The site on this dirigent protein, from a monocot (Liliopsida), poses a mixed chemical problem. Aromatic and aliphatic side chains lie beside small polar residues and exposed backbone, so a binder must cover greasy surface while satisfying the hydrogen-bonding groups it buries. The binder here is a nanobody of 122 residues, numbered sequentially along its chain rather than by an antibody scheme. All structures and binding effects are computed, not measured, and may be mistaken.

Target sequence: MAKLLLLLLLLTTTTTTMLAKQPYSFIQSQKPAPRPLQEKLTHLRFFWHDILSGPDPTAVQVAKAASTNASSSFFGLVNVIDDPLTEGPAMASKLVGRAQGFYASASQEGLGLLMAMNFAFMDGKYNGSTITILGRNAVFTAVREMPVIGGSGLFRLARGYVQAKTHNLDMTTGNAVVEYNCFVFHY

Starting nanobody: EVQLQASGGGLVQAGGSLRLSCAASGSDYIIYTMAWYRQSPGKERELVAKSGIWLIYYADSVKGRFTISNDAAKNTVDLQMNSLKPEDTAVYYCNANLVRWGSPTDLHLDVWGQGTQVTVSS

Predicted complex (target, then binder):
């Protein structure tokens, strides 16, 4: 009885040890950095649609200061966005991704936005990859340049810049169509 | 160079309506906000209504009675005032914020029109 029980305990202990999951650890590996890879320059072009009006807005106001109403620049206003990115300027054009994040009115004089958004791509080989924009958008200037501060997937370790040009801005609703040209350095 | 002309004031009985209009003159500027303020005797000027690319605001005292709107063909900003009350008696001022499209700076101009008297009799 006792020897058989000990043998069964040994077998169960051995089996459990063989099936034991690896312990969790904070550092998984540390290796020398790989040799430098040659960077690629990828040029992406699409149209960004910011829709504030109607039954299906893509941008929603989530914050404003008490003083925002009296501000000439809407200072302190924050909109969260989930904006379609299309191949052409028409909304019915092929969907290539979504811009997800927020923008804030961050200028006391003039109309200067902080744009904080990911371009999440949904078409072609870049489906599931992102680039990240954090930059200043002086909305009424002809061309706005903002940095690409990173990316994910095929755009991992990306850097670069985007150039935004207004295609259409409805001054009554705030609805906008903006052409983006993205110049993305990645590996 | 940009001038705002406010018009449409007058005398009206309580429960009546008036339409104020603010016409902008000048070229080369984009109007991105327009507002109506009012000032009653012995009171500070107050914001009544504001319309812009990200904001439509109405003071609580006028919600549901007043409507701000644009008329692009006439280059005007209108304030439709319905169900007028004696408390609405004031001098009404239009205000606009403007920018030059394609400017290297993001600074704006803040322009005010002349006041127009609205008097609501009981």
């Amino acid at each position: 009885m006792a020897k058989l029980l000990l043998l069964l305990l040994l077998l169960t202990t051995t089996t459990t040890t063989m099936l034991a999951k690896q312990p969790y650890s904070f550092i998984q590996s540390q290796k020398p950095a790989p040799r430098p890879l040659q960077e690629k320059l990828t040029h992406l072009r699409f149209f960004w649609h910011d829709i504030l009006s109607g039954p299906d807005p893509t941008a929603v106001q989530v914050a404003k200061a008490a003083s925002t109403n009296a501000s000439s620049s809407f200072f302190g206003l924050v909109n969260v966005i989930d904006d379609p990115l299309t191949e052409g300027p028409a909304m019915a054009s092929k969907l290539v991704g979504r811009a997800q994040g927020f923008y804030a009115s961050a200028s006391q004089e003039g109309l200067g936005l902080l744009m904080a958004m990911n371009f999440a791509f949904m078409d072609g080989k870049y489906n599931g990859s992102t680039i990240t924009i954090l930059g200043r958008n002086a909305v009424f200037t002809a061309v706005r340049e903002m940095p690409v501060i990173g990316g994910s997937g095929l755009f991992r370790l990306a850097r670069g810049y985007v150039q935004a040009k207004t295609h259409n801005l409805d001054m009554t609703t705030g609805n906008a169509v903006v052409e983006y040209n993205c110049f993305v350095f990645h590996y | 160079e940009v001038q705002l002309q406010a018009s449409g004031g007058g005398l009206v009985q309580a429960g009546g309506s008036l339409r104020l209009s603010c016409a902008a003159s000048g070229s080369d500027y984009i109007i991105y906000t327009m507002a109506w303020y009012r000032q009653s005797p012995g009171k500070e000027r107050e914001l009544v209504a504001k319309s812009g690319i990200w904001l439509i605001y109405y003071a609580d005292s006028v919600k549901g009675r007043f409507t701000i709107s644009n008329d692009a063909a006439k280059n005007t900003v209108d304030l439709q005032m319905n169900s007028l009350k004696p408390e609405d008696t004031a001098v009404y001022y239009c205000n606009a914020n403007l920018v030059r499209w394609g400017s290297p700076t993001d600074l704006h101009l803040d322009v005010w029109g002349q006041g127009t008297q609205v008097t609501v009799s009981s």

Every mutation is in the nanobody, and each mutant is compared with the parent sequence, the best design up to that point.

## Mutant 1: positions 57, 99 and 103

The mutations are tyrosine 57 to leucine in CDR2, with valine 99 to isoleucine and serine 103 to arginine in CDR3. Tyr57 rests on the target's Asn69, Val99 on its Phe140, and Ser103 grazes Phe140 and Thr141. Engineered into the parent sequence, the trio is predicted to loosen binding, and is dropped. Contacts hardly change, leaving the loss unexplained.

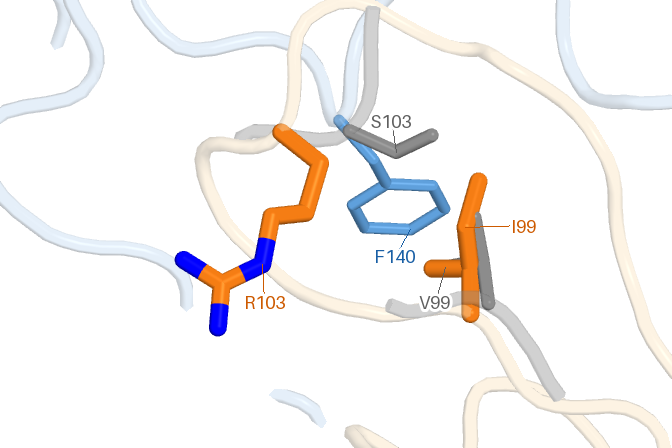
Serine 103 to arginine and valine 99 to isoleucine near target Phe140, with old side chains gray, new ones orange and target residues blue. Throughout, dashed lines are the polar contacts of just the one model drawn; the description keeps to bonds found in a majority of the models.

## Mutant 2: position 30

Isoleucine 30 to arginine replaces a CDR1 residue lying against the target's Met171. The substitution is about neutral for predicted affinity and is not kept. Arg30 finds no stable partner, and two CDR3 residues lose contacts, suggesting that none of these interactions matters much.

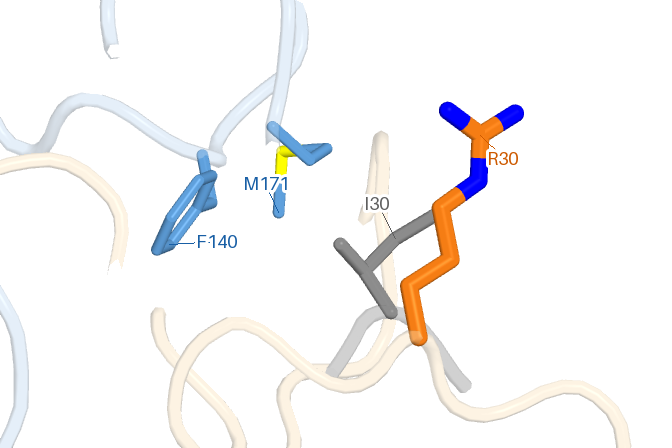
Isoleucine 30 to arginine, with target Phe140 and Met171.

## Mutant 3: positions 32, 55 and 105

This mutant combines tyrosine 32 to isoleucine, leucine 55 to histidine and threonine 105 to tyrosine. On the target, Tyr32 hydrogen-bonds to the Ser72 backbone and contacts Phe74 and Phe140, Leu55 meets Asn69 and Phe74, and Thr105 brushes Thr141. For this binder, the combination greatly hinders predicted binding and is discarded. No reliable bound arrangement emerges. Losing the well-connected Tyr32 is a plausible cause, though it is not isolated.

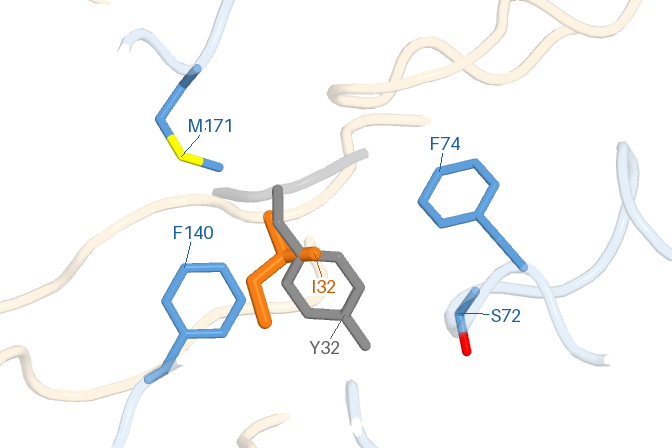
Tyrosine 32 to isoleucine, with target Ser72, Phe74, Phe140 and Met171.

## Mutant 4: positions 54, 55 and 108

Here the mutations are tryptophan 54 to phenylalanine, leucine 55 to glycine and histidine 108 to tyrosine. Trp54 occupies a hydrophobic patch of target Leu52, Phe74, Leu77, Tyr103, Leu111 and Leu113. Leu55 touches the target's Asn69 and Phe74, while His108 contacts Glu109 and hydrogen-bonds to Ser72 and the Gly110 backbone. Together the mutations tighten modelled binding, and this mutant becomes the parent sequence.

Phe54 retains the patch apart from Leu52 and Leu113, and Gly55 makes no lasting contact. Tyr108 lies against target Gly110, Leu111 and Phe140 and hydrogen-bonds to the Leu111 backbone. The nanobody's Asp106 trades a salt bridge with target Arg136 for contact with Phe140 and Thr141. Better nonpolar packing may be responsible, but no single mutation can be credited.

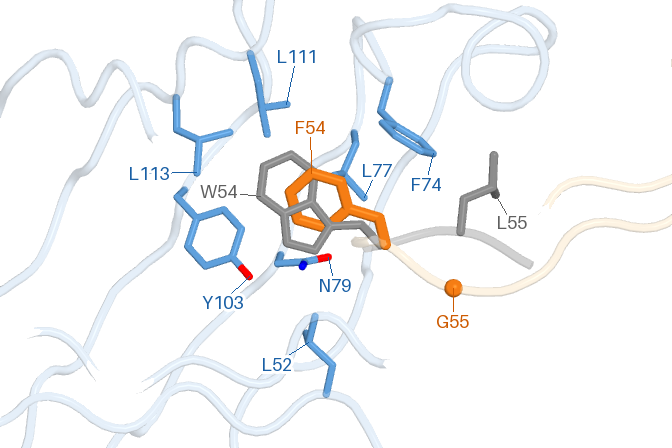
Tryptophan 54 to phenylalanine and leucine 55 to glycine, with target residues including Phe74, Leu77, Tyr103 and Leu111.

## Mutant 5: position 104

Proline 104 to asparagine alters a CDR3 residue that only skims the target's Thr141. The substitution leaves expected affinity about the same, and proline stays. Asn104 is equally peripheral, which probably explains the tolerance.

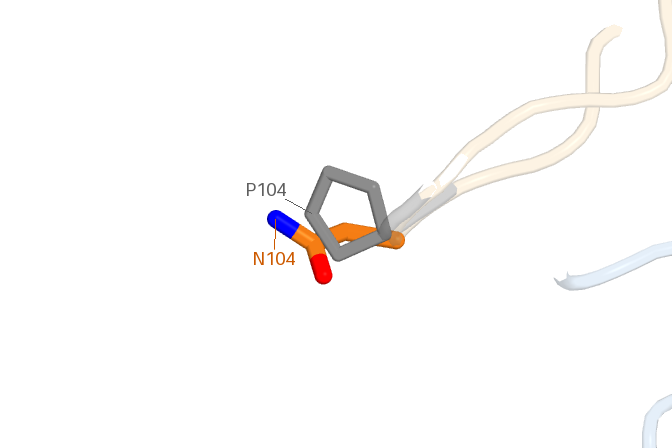
Proline 104 to asparagine, with no target residue near enough to draw.

## Mutant 6: position 52

Glycine 52 to valine adds a branched side chain where CDR2 passes lightly by the target's Met171 and Thr172. For this binder, the mutation severely hinders computed binding and is rejected. Val52 reaches target Phe74, but the nanobody's Thr33 loses that ring and Tyr32 loses its bond to the Ser72 backbone. The added bulk seems to displace neighbors that were already well placed.

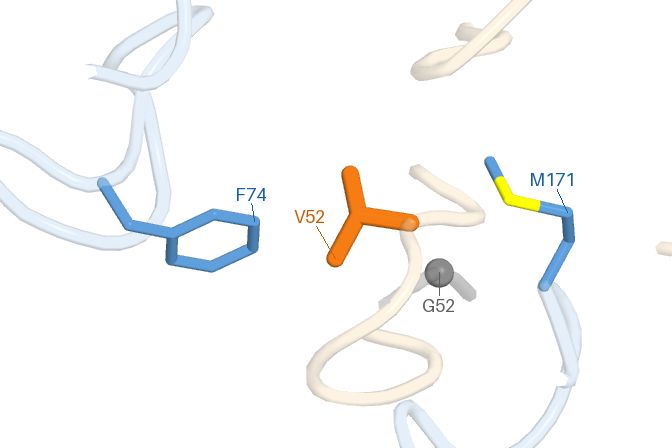
Glycine 52 to valine, with target Phe74 and Met171.

## Mutant 7: position 106

Aspartate 106 to proline changes a CDR3 residue now resting on the target's Phe140 and Thr141. Engineered into the parent sequence, the mutation is predicted to tighten binding, and is carried forward. Pro106 keeps both contacts, the nanobody's Ile53 gains Phe140, and Ser103 hydrogen-bonds to the backbone of target Ala142. Proline likely suits an aromatic neighbor better than a carboxylate, which is costly to strip of water, and it may also stiffen the loop.

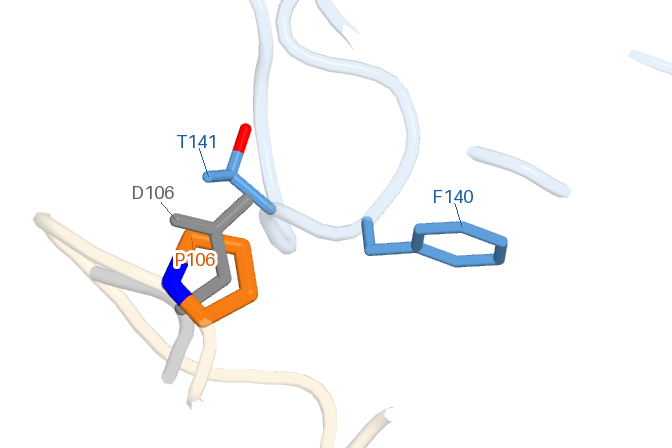
Aspartate 106 to proline, with target Phe140 and Thr141.

## Mutant 8: position 30

Isoleucine 30 to arginine returns in the new parent sequence, where Ile30 still touches the target's Met171. The substitution is again neutral for predicted affinity and is left out. This time Arg30 contacts Met171, although the nanobody's Ile53 loses a backbone hydrogen bond to it. With or without that contact, position 30 appears permissive.

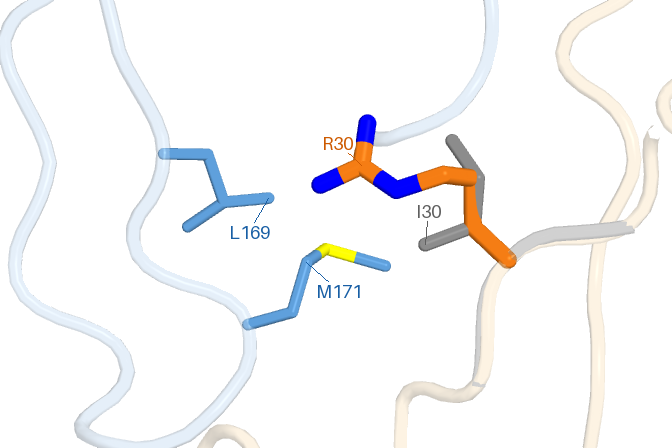
Isoleucine 30 to arginine, with target Leu169 and Met171.

## Mutant 9: position 54

Phenylalanine 54 to leucine removes the ring seated among the target's Phe74, Leu77, Tyr103 and Leu111. For this binder, the change hinders modelled binding, so phenylalanine remains. Leu54 reaches only Phe74, and the nanobody's Tyr32, Thr33 and Ile53 each lose an interaction. Leucine is hydrophobic but apparently too small to span the patch.

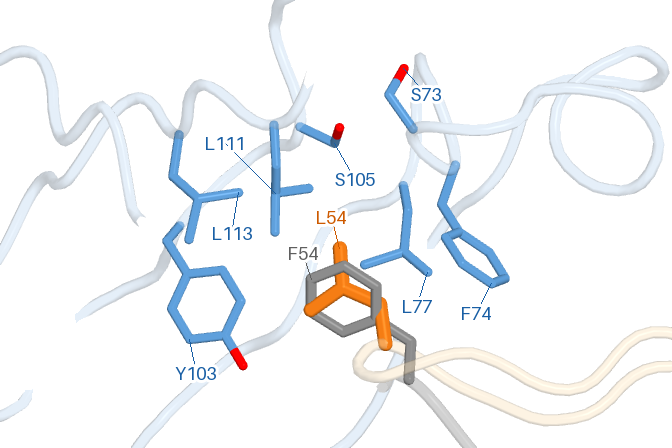
Phenylalanine 54 to leucine, with target residues including Phe74, Leu77, Tyr103 and Leu111.

## Mutant 10: position 108

Tyrosine 108 to glycine deletes a side chain from a residue that contacts the target's Gly110 and Phe140 and hydrogen-bonds to its Leu111 backbone. Introduced into the parent sequence, the mutation sharply loosens predicted binding and is abandoned. Gly108 merely grazes Gly110, and the nanobody's Ile53, Trp101 and Ser103 lose contacts along target residues 140 to 142. The tyrosine probably both grips the target and braces CDR3.

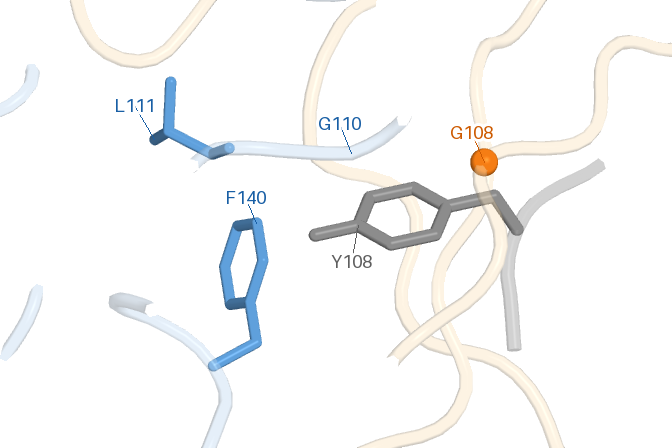
Tyrosine 108 to glycine, with target Gly110, Leu111 and Phe140.

## Mutant 11: position 33

Threonine 33 to alanine trims a CDR1 residue that abuts the target's Phe74. The substitution enhances computed affinity and joins the parent sequence. Ala33 still touches Phe74, the nanobody's Tyr32 gains contact with Phe74 and Leu111, and framework Tyr37 hydrogen-bonds to the backbone of target Ala70. A smaller side chain seems to let the surfaces settle closer.

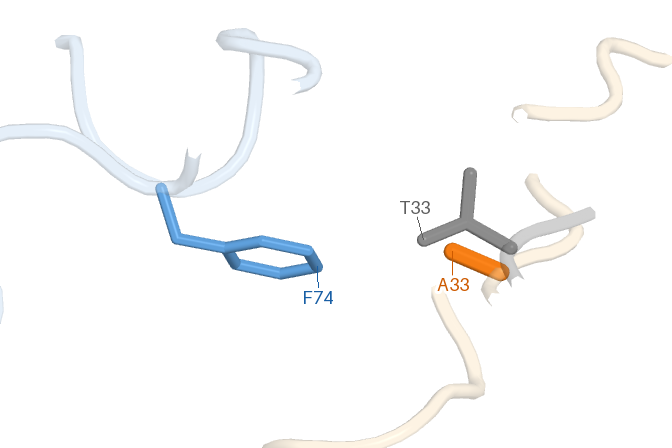
Threonine 33 to alanine, with target Phe74.

## Mutant 12: positions 54, 105 and 106

Phenylalanine 54 to tryptophan accompanies threonine 105 to glutamate and proline 106 to glutamine. Phe54 contacts the target's Phe74, Leu77 and Leu111, Thr105 has no regular partner, and Pro106 covers Phe140 and Thr141. For this binder, the set strongly hinders predicted binding and is not adopted. Trp54 adds target Tyr103 and Leu113, and Glu105 stays unengaged, but Gln106 loses Phe140 and the nanobody's Tyr37 loses its hydrogen bond. Removing the proline may contribute, though the three effects cannot be separated.

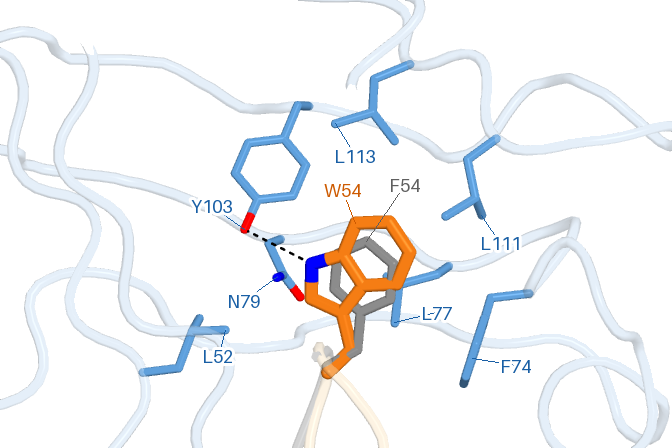
Phenylalanine 54 to tryptophan, with target residues including Phe74, Leu77, Tyr103 and Leu113.

## Mutant 13: position 31

Isoleucine 31 to serine affects a CDR1 residue in marginal contact with the target's Met171. Built into the parent sequence, the mutation is expected to preserve binding, and is not retained. Ser31 is just as marginal, and new contacts from the nanobody's Ile53 and Ala72 bring no evident benefit.

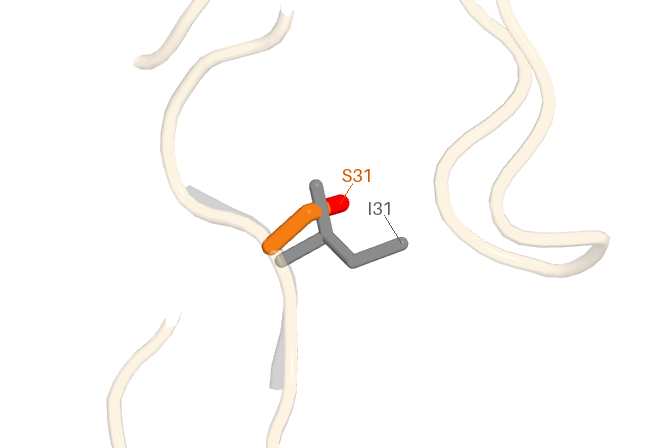
Isoleucine 31 to serine, with no target residue close enough to show.

## Mutant 14: position 102

Glycine 102 to lysine changes a CDR3 residue whose backbone hydrogen-bonds to that of the target's Phe140. The substitution is roughly neutral for modelled affinity, and glycine stays. Lys102 makes no persistent contact, so the bond appears dispensable, perhaps because water can replace it.

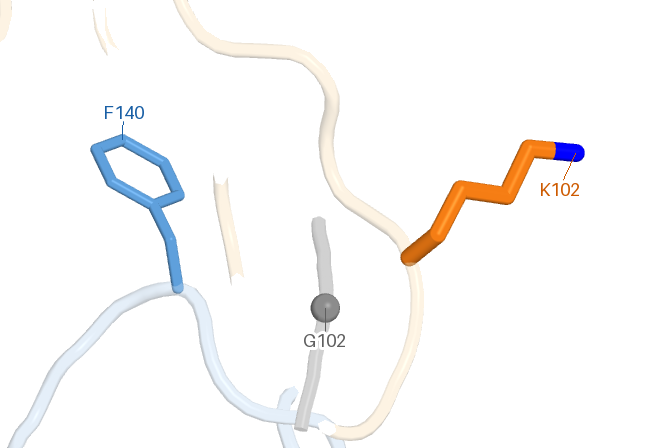
Glycine 102 to lysine, with target Phe140.

## Mutant 15: position 53

Isoleucine 53 to glycine removes a CDR2 side chain touching the target's Leu111, Phe140 and Met171. For this binder, the mutation is predicted to be binding-neutral, and the parent sequence stands. Gly53 makes only glancing contacts, and the nanobody's Ala33 loses target Phe74. The contacts do not explain why this costs so little.

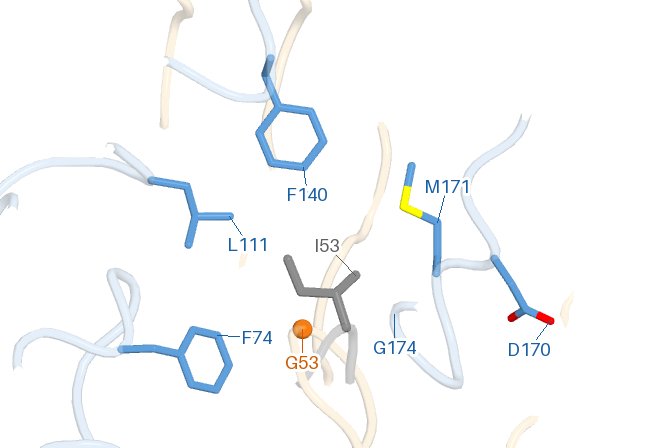
Isoleucine 53 to glycine, with target residues including Leu111, Phe140 and Met171.

## Mutant 16: position 57

Tyrosine 57 to histidine exchanges the ring lying on the target's Asn69. Placed in the parent sequence, the mutation preserves computed binding and is not taken up. His57 keeps the contact and adds a hydrogen bond to Asn69, which may only repay the cost of displacing water.

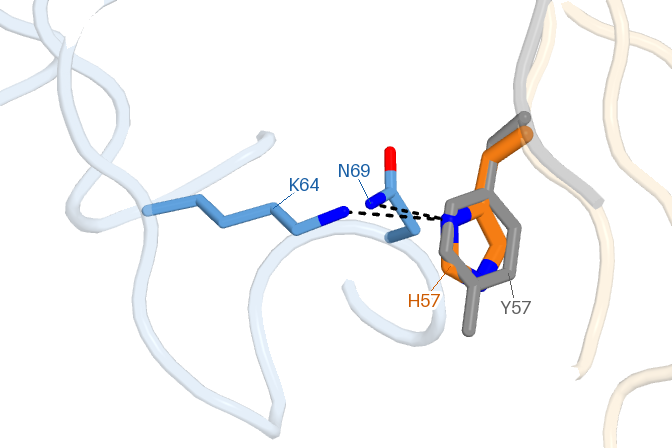
Tyrosine 57 to histidine, with target Lys64 and Asn69.

## Mutant 17: position 32

Tyrosine 32 to aspartate replaces a residue that hydrogen-bonds to the target's Ser72 backbone and lies against Phe74, Leu111 and Phe140. The substitution greatly reduces predicted affinity and is discarded. Asp32 hardly reaches the target, and the nanobody's Ala33, Tyr37 and Leu47 lose contacts while CDR2 gains a few. A short, charged side chain presumably cannot bridge these hydrophobic groups, and the result fits the suspicion raised by mutant 3.

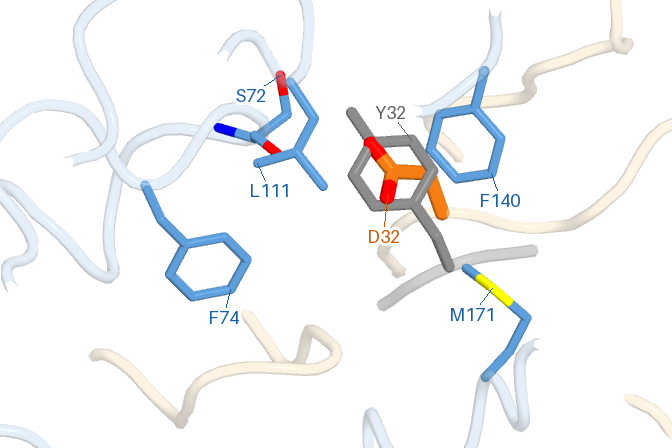
Tyrosine 32 to aspartate, with target residues including Ser72, Phe74, Leu111 and Phe140.

## Mutant 18: positions 33, 50 and 54

The mutations are alanine 33 to isoleucine, lysine 50 to tyrosine and phenylalanine 54 to isoleucine. All three original residues touch the target's Phe74. Lys50 also hydrogen-bonds to the Asn69 and Ser71 backbone, and Phe54 reaches Leu77 and Leu111. For this binder, the combination severely hinders modelled binding and is rejected. All three replacements still touch Phe74, but Tyr50 lacks the hydrogen bonds, Ile54 misses Leu111, and the nanobody's Tyr32 and Tyr37 lose contacts. Crowding and lost polar interactions could both contribute.

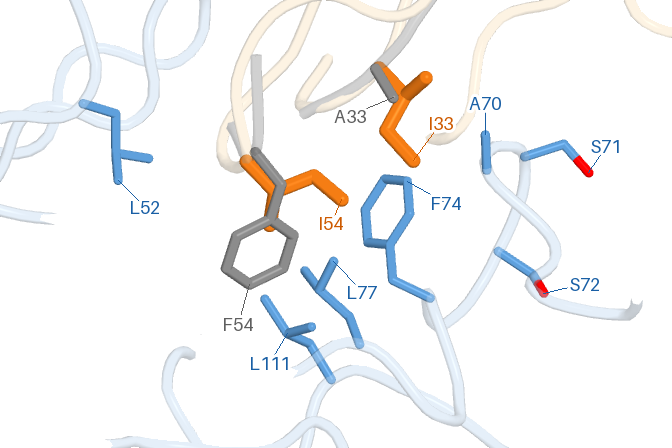
Phenylalanine 54 to isoleucine and alanine 33 to isoleucine, with target residues including Phe74, Leu77 and Leu111.

The best design overall is mutant 11, which differs from the start by Ala33, Phe54, Gly55, Pro106 and Tyr108. It is predicted to bind far better than the starting nanobody, and its interface is modelled with confidence.

Final nanobody: EVQLQASGGGLVQAGGSLRLSCAASGSDYIIYAMAWYRQSPGKERELVAKSGIFGIYYADSVKGRFTISNDAAKNTVDLQMNSLKPEDTAVYYCNANLVRWGSPTPLYLDVWGQGTQVTVSS

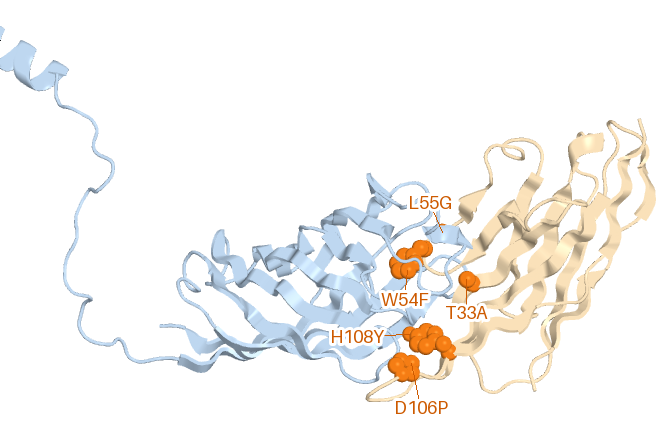
The whole final complex, with the target pale blue, the nanobody pale orange and side chains that differ from the start as orange spheres.

For this target, the predictions favor aromatic side chains against the surface formed by its Phe74, Leu111 and Phe140. On the nanobody, that means tyrosines at 32 and 108, each combining packing with a hydrogen bond to target backbone, and phenylalanine at 54. They also favor small residues near target Phe74, with alanine at 33 and glycine at 52, and proline at 106 against Phe140. Lys50 is worth keeping for its bonds to target backbone, although it is never tested alone. Positions 30, 31, 53, 57, 102 and 104 tolerate the single changes tried.

The predictions argue against bulk at 33 or 52, against shrinking the rings at 32, 54 or 108 to small or aliphatic residues, and against negative charge at 32 or 106. Here, a new contact appears to be of little use if making it unseats the neighbors.